# Mutating a minibinder against RNA 2',3'-cyclic phosphodiesterase

The target is RNA 2',3'-cyclic phosphodiesterase from a Bacteroidota bacterium.

Target sequence: MTSVVPSPTLRTFIGVPLPASREMRNLLREWAGSFPRSSIKWADPAHWHLTLTFLGDTTPPQAESIGKELFARWENLPAFSIRLKGMGLFGGLNRPRVIWIGVDDEEGMLQRLKVDSDETALRHGFEPDERPFRPHLTLARPRLVREKSCLREMLDKYKDHDWGDVVVKEVIFFESRLRPEGAVHLPLRKFPFMAG

Starting binder sequence: MKLTPEQRKKVKELYKKAIEIYEETEDADVVIDYIMKNLTDEEIEFVAKVVSEEVPNDAYGLFLKSILSDVLRKRGLPGKVKFQ

This is the structural model for those sequences.
Amino acid sequence: MTSVVPSPTLRTFIGVPLPASREMRNLLREWAGSFPRSSIKWADPAHWHLTLTFLGDTTPPQAESIGKELFARWENLPAFSIRLKGMGLFGGLNRPRVIWIGVDDEEGMLQRLKVDSDETALRHGFEPDERPFRPHLTLARPRLVREKSCLREMLDKYKDHDWGDVVVKEVIFFESRLRPEGAVHLPLRKFPFMAG
Amino acid sequence: MKLTPEQRKKVKELYKKAIEIYEETEDADVVIDYIMKNLTDEEIEFVAKVVSEEVPNDAYGLFLKSILSDVLRKRGLPGKVKFQ
């Protein structure tokens, strides 16, 4: 005799992990030292990622079915490179809101993954975000920046900087859980690409 | 979240318009002014709740959440919705 409890939904999204290189971790440490600790919330470089599709509330059967479809779509794709370029700001220097690193998808493979991910979401009853896909790697969220000249100098210095190529080795289907200190992203399923 | 079709349409239209205004002007204050002029307190609370629950924390999503946080504060509603 078993009591059946409805399965809870998971908050999920499909994303591309882009963990920072040693060089980028070193630069982040220098930047963090250039500003008061509480003035800018820096994204954890071990968990840098790009979001392809946000699904939101997803049941375990939906997650299983989505995972199977994505696996079939991606199982034979090779790993590929993207380029991280430049640094930008949303909100302007008077009220900075988001600092980001640009992404150059020269081969078009991120766009291909975005399309596949959105189509899979649609087939499973989700409504993907209609905004144009313009991937930006979130670097930081300014809180209260009194030293605006320091911020301007950093942005000017890295506006056209070439951070180099990053090999995209996998996509991950994540569960997002909220904690007091921020979201924690747990892998539900990984989609590794073939080594090139 | 219980959305009527009309409420869902309004949230989507605000989203699109906010991004369009920002892309045209590069001025977040213009986006804030648009929202302040065109939505009631109840509509602002509703939109903020939907955005907090359904919009990812990508760069544009974080930008919009920051905008809505300022709008809520300007309207005297700062505790009604929390973003991440």

All structures and binding outcomes here are computed predictions rather than measurements.

## Step 1

Q: Binder Arg8 grazes target Glu127, Glu54 grazes target Arg11 and Phe54, and Asp70 forms salt bridges with target Arg95 and Arg97. Are Arg8→Lys, Glu54→Tyr and Asp70→His together expected to increase affinity?

A: No; a large decrease is expected. The binder cannot be placed reliably. Losing the negative charge beside the target's arginines may hurt, but the mutations' effects cannot be separated.

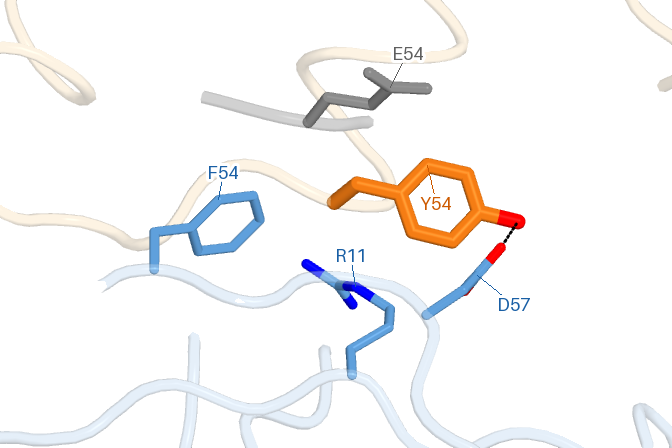
Glu54→Tyr near target Arg11, Phe54 and Asp57, with the old side chain gray, the new one orange and target residues blue. Only one of the repeated predictions is pictured each time, with dashes for its possible hydrogen bonds; a bond that most other predictions lack is treated as absent in the text.

## Step 2

Q: Binder Glu53 hydrogen-bonds through its backbone to target Arg11. Ser66 and Ile67 rest against target Arg97, the serine also hydrogen-bonding to it. Does the Glu53→Phe, Ser66→Gln, Ile67→Met variant outperform the starting design at predicted binding?

A: No, it underperforms badly. No dependable pose emerges, so contacts cannot explain the loss.

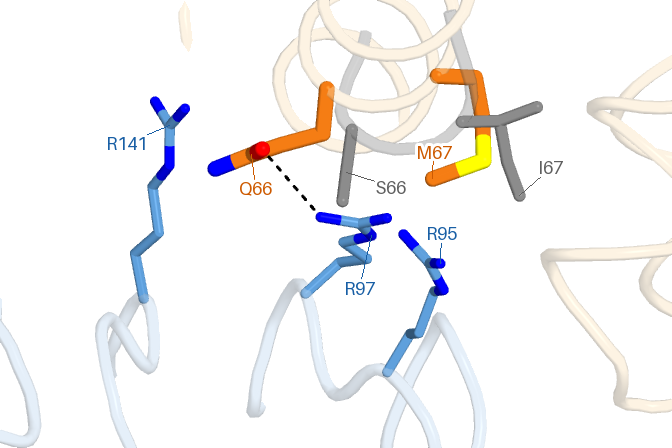
Ser66→Gln and Ile67→Met near target Arg95, Arg97 and Arg141.

## Step 3

Q: Phe63, in the binder's fourth helix, lies against target Phe90 and Arg97. Does Phe63→Asp weaken predicted binding?

A: Yes, greatly, and the pose becomes uncertain. A short, charged side chain probably cannot replace the ring's nonpolar contact, even with an arginine nearby.

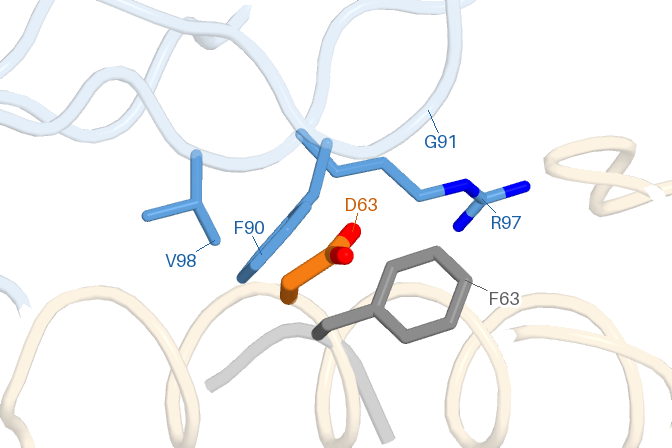
Phe63→Asp, laid onto the earlier pose, near target Phe90 and Arg97.

## Step 4

Q: Binder Lys12 pairs with target Glu127, Gly61 has no lasting contact, and Ile67 touches target Arg97. What is the predicted verdict on Lys12→His, Gly61→Met and Ile67→Tyr: tighter, looser or the same binding?

A: Much looser, with no trustworthy pose. Losing lysine's charge or adding bulk to the fourth helix could be responsible.

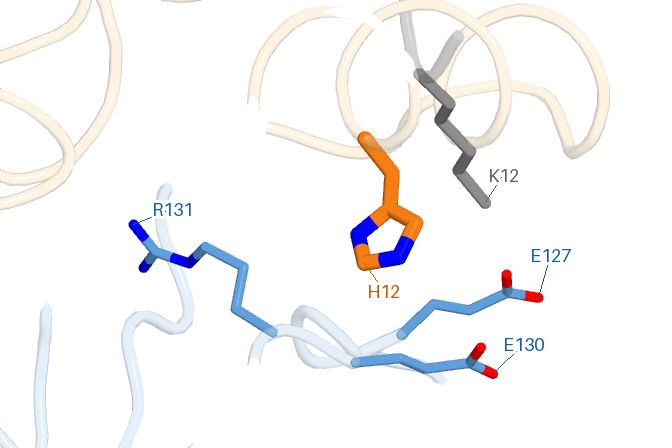
Lys12→His near target Glu127, Glu130 and Arg131.

## Step 5

Q: Does Phe63→Tyr, which adds a hydroxyl to the ring touching target Phe90 and Arg97, reduce the binder's predicted affinity?

A: Yes, it reduces it. Tyrosine keeps those partners and reaches target Gly91, but binder Ile19 and Ile67 lose their packing on target Arg131 and Arg97, respectively. Accommodating a polar group here may disturb the wider fit.

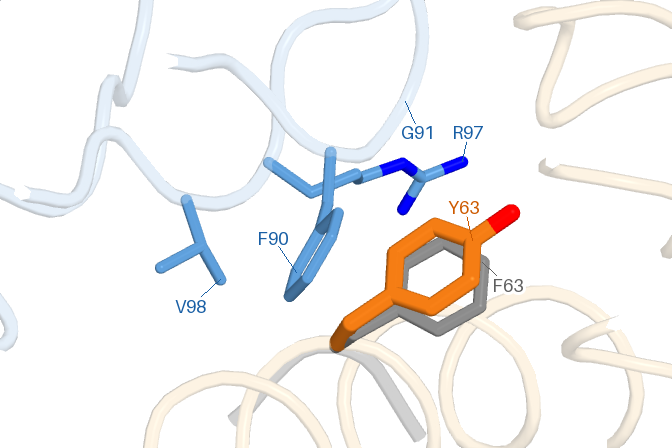
Phe63→Tyr near target Phe90, Gly91 and Arg97.

## Step 6

Q: Ser66, in the binder's fourth helix, touches and hydrogen-bonds to target Arg97. Is modelled binding better after Ser66→Glu, or not?

A: Not. It's far worse. Glutamate gains salt bridges with target Arg141 and Arg143 but loses the hydrogen bonds to Arg97. The small serine's close fit seems to matter more than added charge pairing.

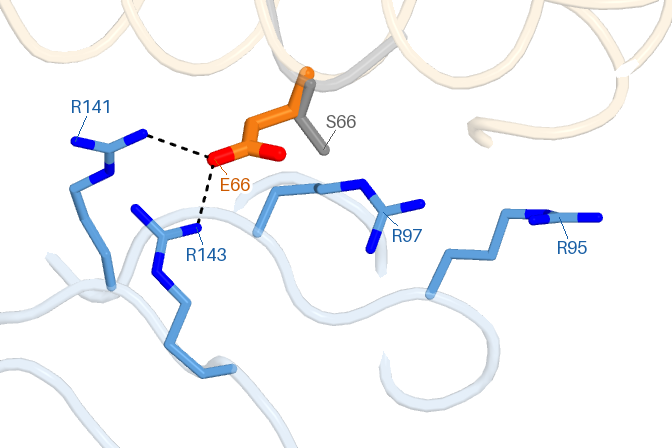
Ser66→Glu near target Arg97, Arg141 and Arg143.

## Step 7

Q: Binder Ala59 and Tyr60 sit against target Phe90 and His136, while the terminal Gln84 brushes target Lys41 and Arg141. Are Ala59→Ile, Tyr60→Gln and Gln84→Arg expected to increase affinity?

A: No; a steep decrease is expected, and the complex has no reliable arrangement. Crowding by isoleucine, loss of the aromatic ring and repulsion between positive charges are all possible causes.

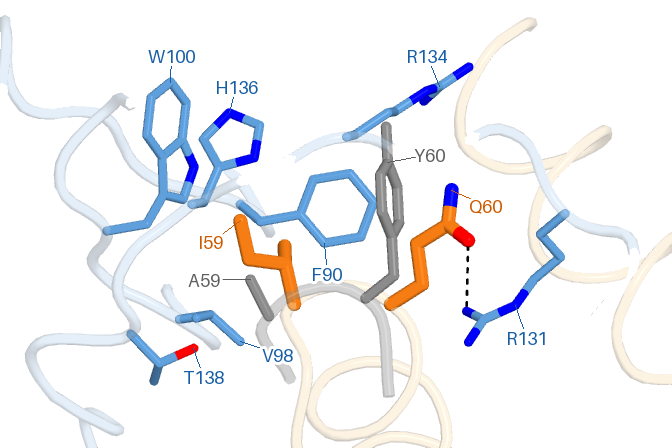
Ala59→Ile and Tyr60→Gln near target Phe90, Trp100 and His136.

## Step 8

Q: The starting design remains the best design so far, with Phe63 against target Phe90 and Arg97. Does the Phe63→Leu variant outperform it at predicted binding?

A: Yes, it outperforms, and the mutation is kept. Leucine holds the same partners, while binder Ala28 now meets target Arg97 and Ala59 meets target Trp100. Unlike aspartate or tyrosine, leucine is wholly nonpolar, and its smaller size than phenylalanine may let neighbours settle closer.

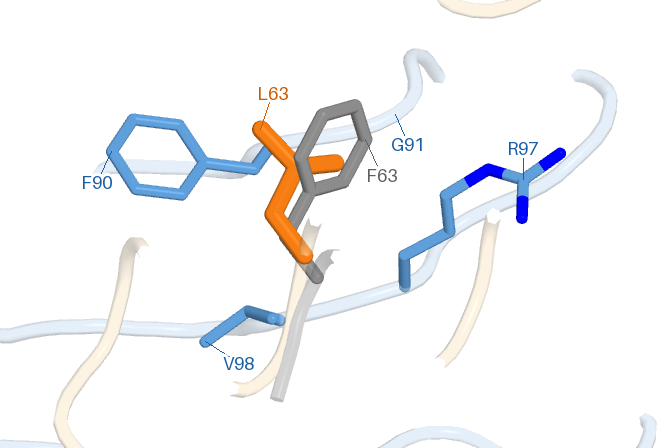
Phe63→Leu near target Phe90, Arg97 and Val98.

## Step 9

Q: In the Leu63 binder, Glu24 has no stable contact, Glu53 skims target Phe54, and Ala59 nestles against target Phe90, Trp100 and His136. Do Glu24→Arg, Glu53→Ile and Ala59→Pro weaken predicted binding?

A: No, they strengthen it, and all carry forward. Binder Arg24 still has no steady partner. Ile53 touches target Arg11 and Leu178, with a backbone hydrogen bond to Arg11. Pro59 keeps alanine's partners and adds target Leu137 and Thr138. Proline often suits the start of a helix and may fill this pocket better, though no mutation earns the credit alone.

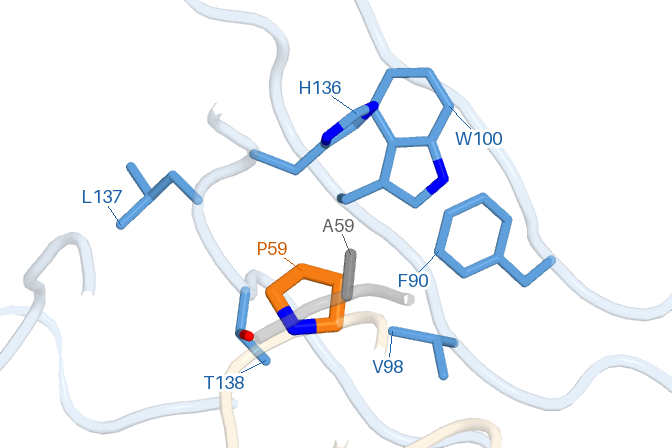
Ala59→Pro near target Phe90, Trp100, His136, Leu137 and Thr138.

## Step 10

Q: Binder Lys10 has no steady partner, Lys12 now only grazes target Glu127, and the loop residue Asn57 hydrogen-bonds through its backbone to target Thr138. What is the predicted verdict on Lys10→Met, Lys12→Arg and Asn57→Asp: tighter, looser or the same?

A: Tighter, making this the best design so far. Binder Met10 makes no lasting contact. Arg12 lies against target Glu127 and hydrogen-bonds to the backbone of Glu127 and Pro128. Binder Asp57 keeps the Thr138 bond and adds a hydrogen bond to target His49. These polar contacts plausibly help, but their separate contributions are unknown.

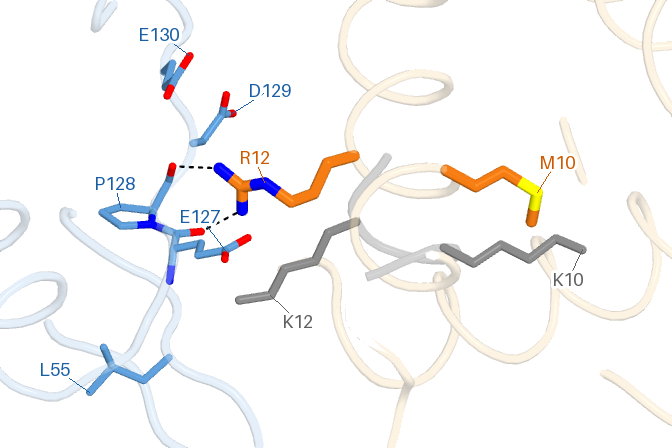
Lys12→Arg and Lys10→Met, with target Glu127, Pro128 and Asp129.

## Step 11

Q: Binder Ile19 leans on target Arg131. Tyr22 touches target Phe90 and hydrogen-bonds to the Gly91 backbone. Gln84 touches target Gly182 and bonds through its backbone to Arg141. Do Ile19→Leu, Tyr22→Met and Gln84→Phe reduce predicted affinity?

A: Yes, sharply. Leu19 retains its partner, but Met22 only brushes target Gly91, and Phe84 rests on target Arg141 without the hydrogen bond. Lost aromatic packing and hydrogen bonding may share the blame.

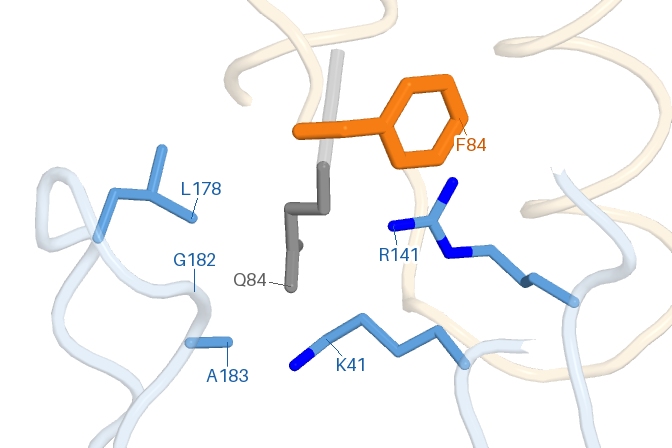
Gln84→Phe near target Lys41, Arg141 and Gly182.

## Step 12

Q: Binder Asp57 hydrogen-bonds to target His49 and, through its backbone, Thr138. Is computed binding better after Asp57→Gln, or not?

A: Not. It's much worse. The binder shifts, and glutamine instead engages target Lys114, Asp129 and the backbone of Arg131, Pro132 and Arg134. Binder Arg12 loses its hold on target Glu127 and Pro128. Since asparagine and aspartate both allow the Thr138 bond, glutamine may simply be too long.

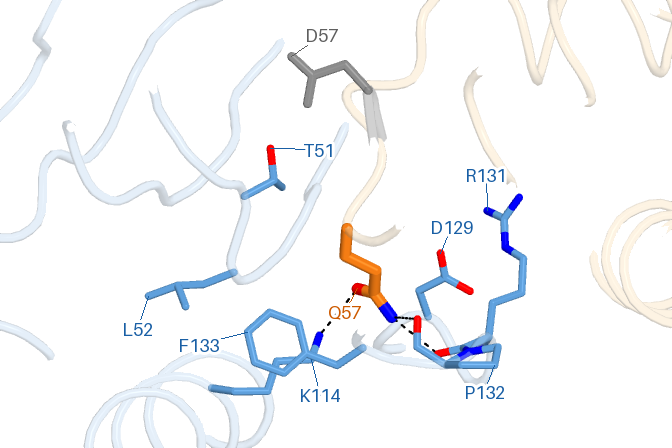
Asp57→Gln, with the old binder laid onto the new pose, near target Lys114, Asp129, Arg131 and Pro132.

## Step 13

Q: Tyr15, in the binder's first helix, hydrogen-bonds to target Arg131. Is Tyr15→Glu expected to increase affinity?

A: No; essentially no change is expected, and tyrosine stays. Glutamate loses the bond and sits near the similarly charged target Asp129, so this position appears tolerant.

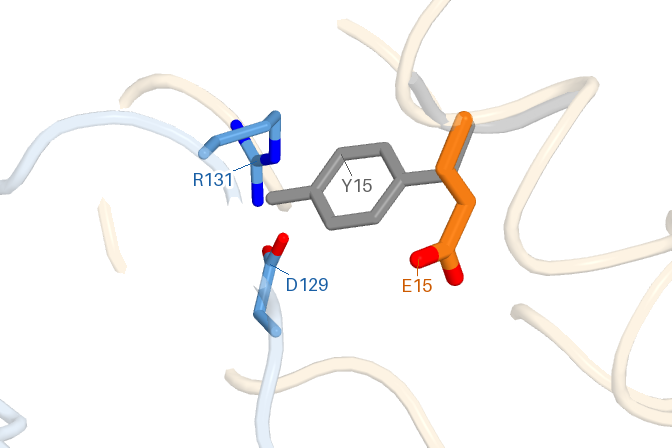
Tyr15→Glu near target Asp129 and Arg131.

## Step 14

Q: Binder Ser66 still touches and hydrogen-bonds to target Arg97. In this updated background, does the Ser66→Glu variant outperform the best design so far at predicted binding?

A: No, it underperforms by a wide margin. Glutamate pairs with target Arg141 and still touches Arg97, but the hydrogen bonds vanish again, reinforcing the inference from step 6.

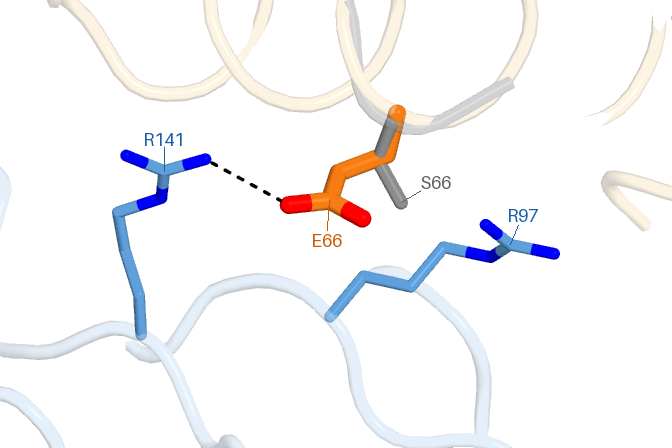
Ser66→Glu near target Arg97 and Arg141.

## Step 15

Q: Ile19, in the binder's first helix, lies against target Arg131. Does Ile19→Glu weaken modelled binding?

A: Yes, it does. Glutamate trades that packing for a salt bridge with target Arg134, and binder Arg12 moves from target Glu127 to Glu130. Arginine has a nonpolar stem, and covering it may be worth more here than a new charge pair.

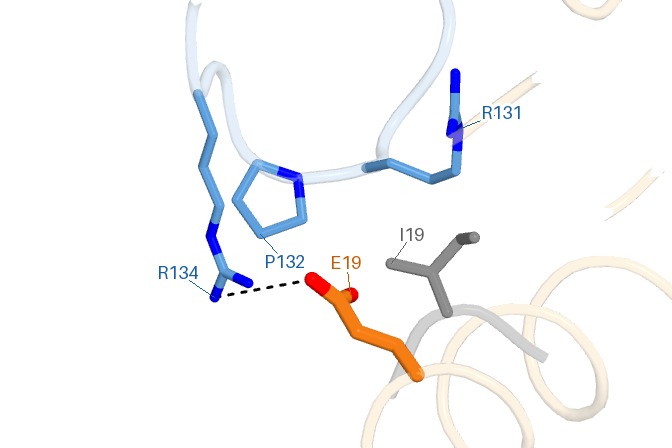
Ile19→Glu near target Arg131, Pro132 and Arg134.

## Step 16

Q: Binder Ile53 bonds through its backbone to target Arg11, Val55 skims target Arg11 and Phe54, and Asp70 bridges target Arg95 and Arg97. What is the predicted verdict on Ile53→Glu, Val55→Gly and Asp70→Glu: tighter, looser or the same?

A: Far looser. Glu53 touches target Leu178 but loses the Arg11 bond, Gly55 only grazes target Phe54, and Glu70 pairs with target Arg95 alone. Losing the Arg97 bridge or loosening the loop with glycine could each contribute.

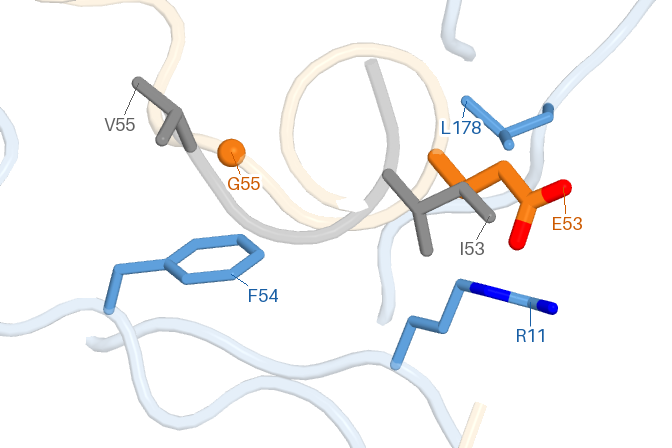
Ile53→Glu and Val55→Gly near target Arg11, Phe54 and Leu178.

## What the target wants

The best design overall comes from step 10 and is predicted to bind far better than the start. It carries Lys10→Met, Lys12→Arg, Glu24→Arg, Glu53→Ile, Asn57→Asp, Ala59→Pro and Phe63→Leu.

Final binder sequence: MKLTPEQRKMVRELYKKAIEIYERTEDADVVIDYIMKNLTDEEIEFVAKVVSIEVPDDPYGLLLKSILSDVLRKRGLPGKVKFQ

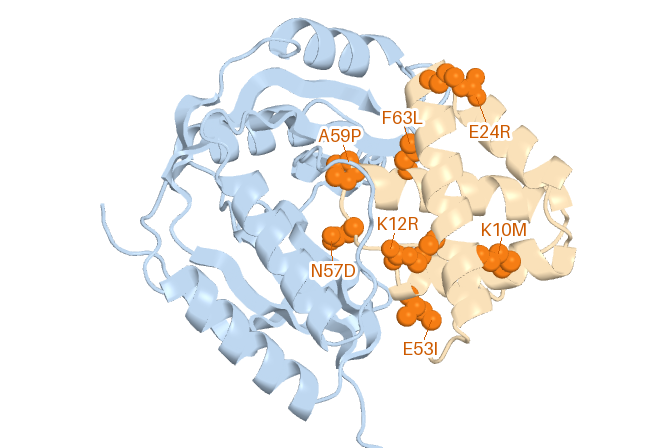
The final complex, with the target pale blue, the binder pale orange and side chains that differ from the start as orange spheres.

The predictions favor compact nonpolar side chains on the binder's fourth helix: leucine at 63 against target Phe90 and Arg97, and proline at 59 among target Phe90, Trp100 and His136. Further along, they favor a small hydrogen-bonding serine at 66 and a short acidic aspartate at 70, both engaging target Arg97.

Around this core, they favor a short polar residue at binder position 57, nonpolar isoleucine at 19 and 53, aromatic tyrosine at 22, and arginine at 12 to reach the target's backbone. The evidence for 12, 22, 53, 59 and 70 is less certain because it comes from combined mutations.

The predictions argue against polar groups at binder position 63, the longer glutamine at 57, and glutamate at 19 or 66. Although this target surface is rich in arginine, a new salt bridge appears to be a poor trade for existing packing or hydrogen bonds.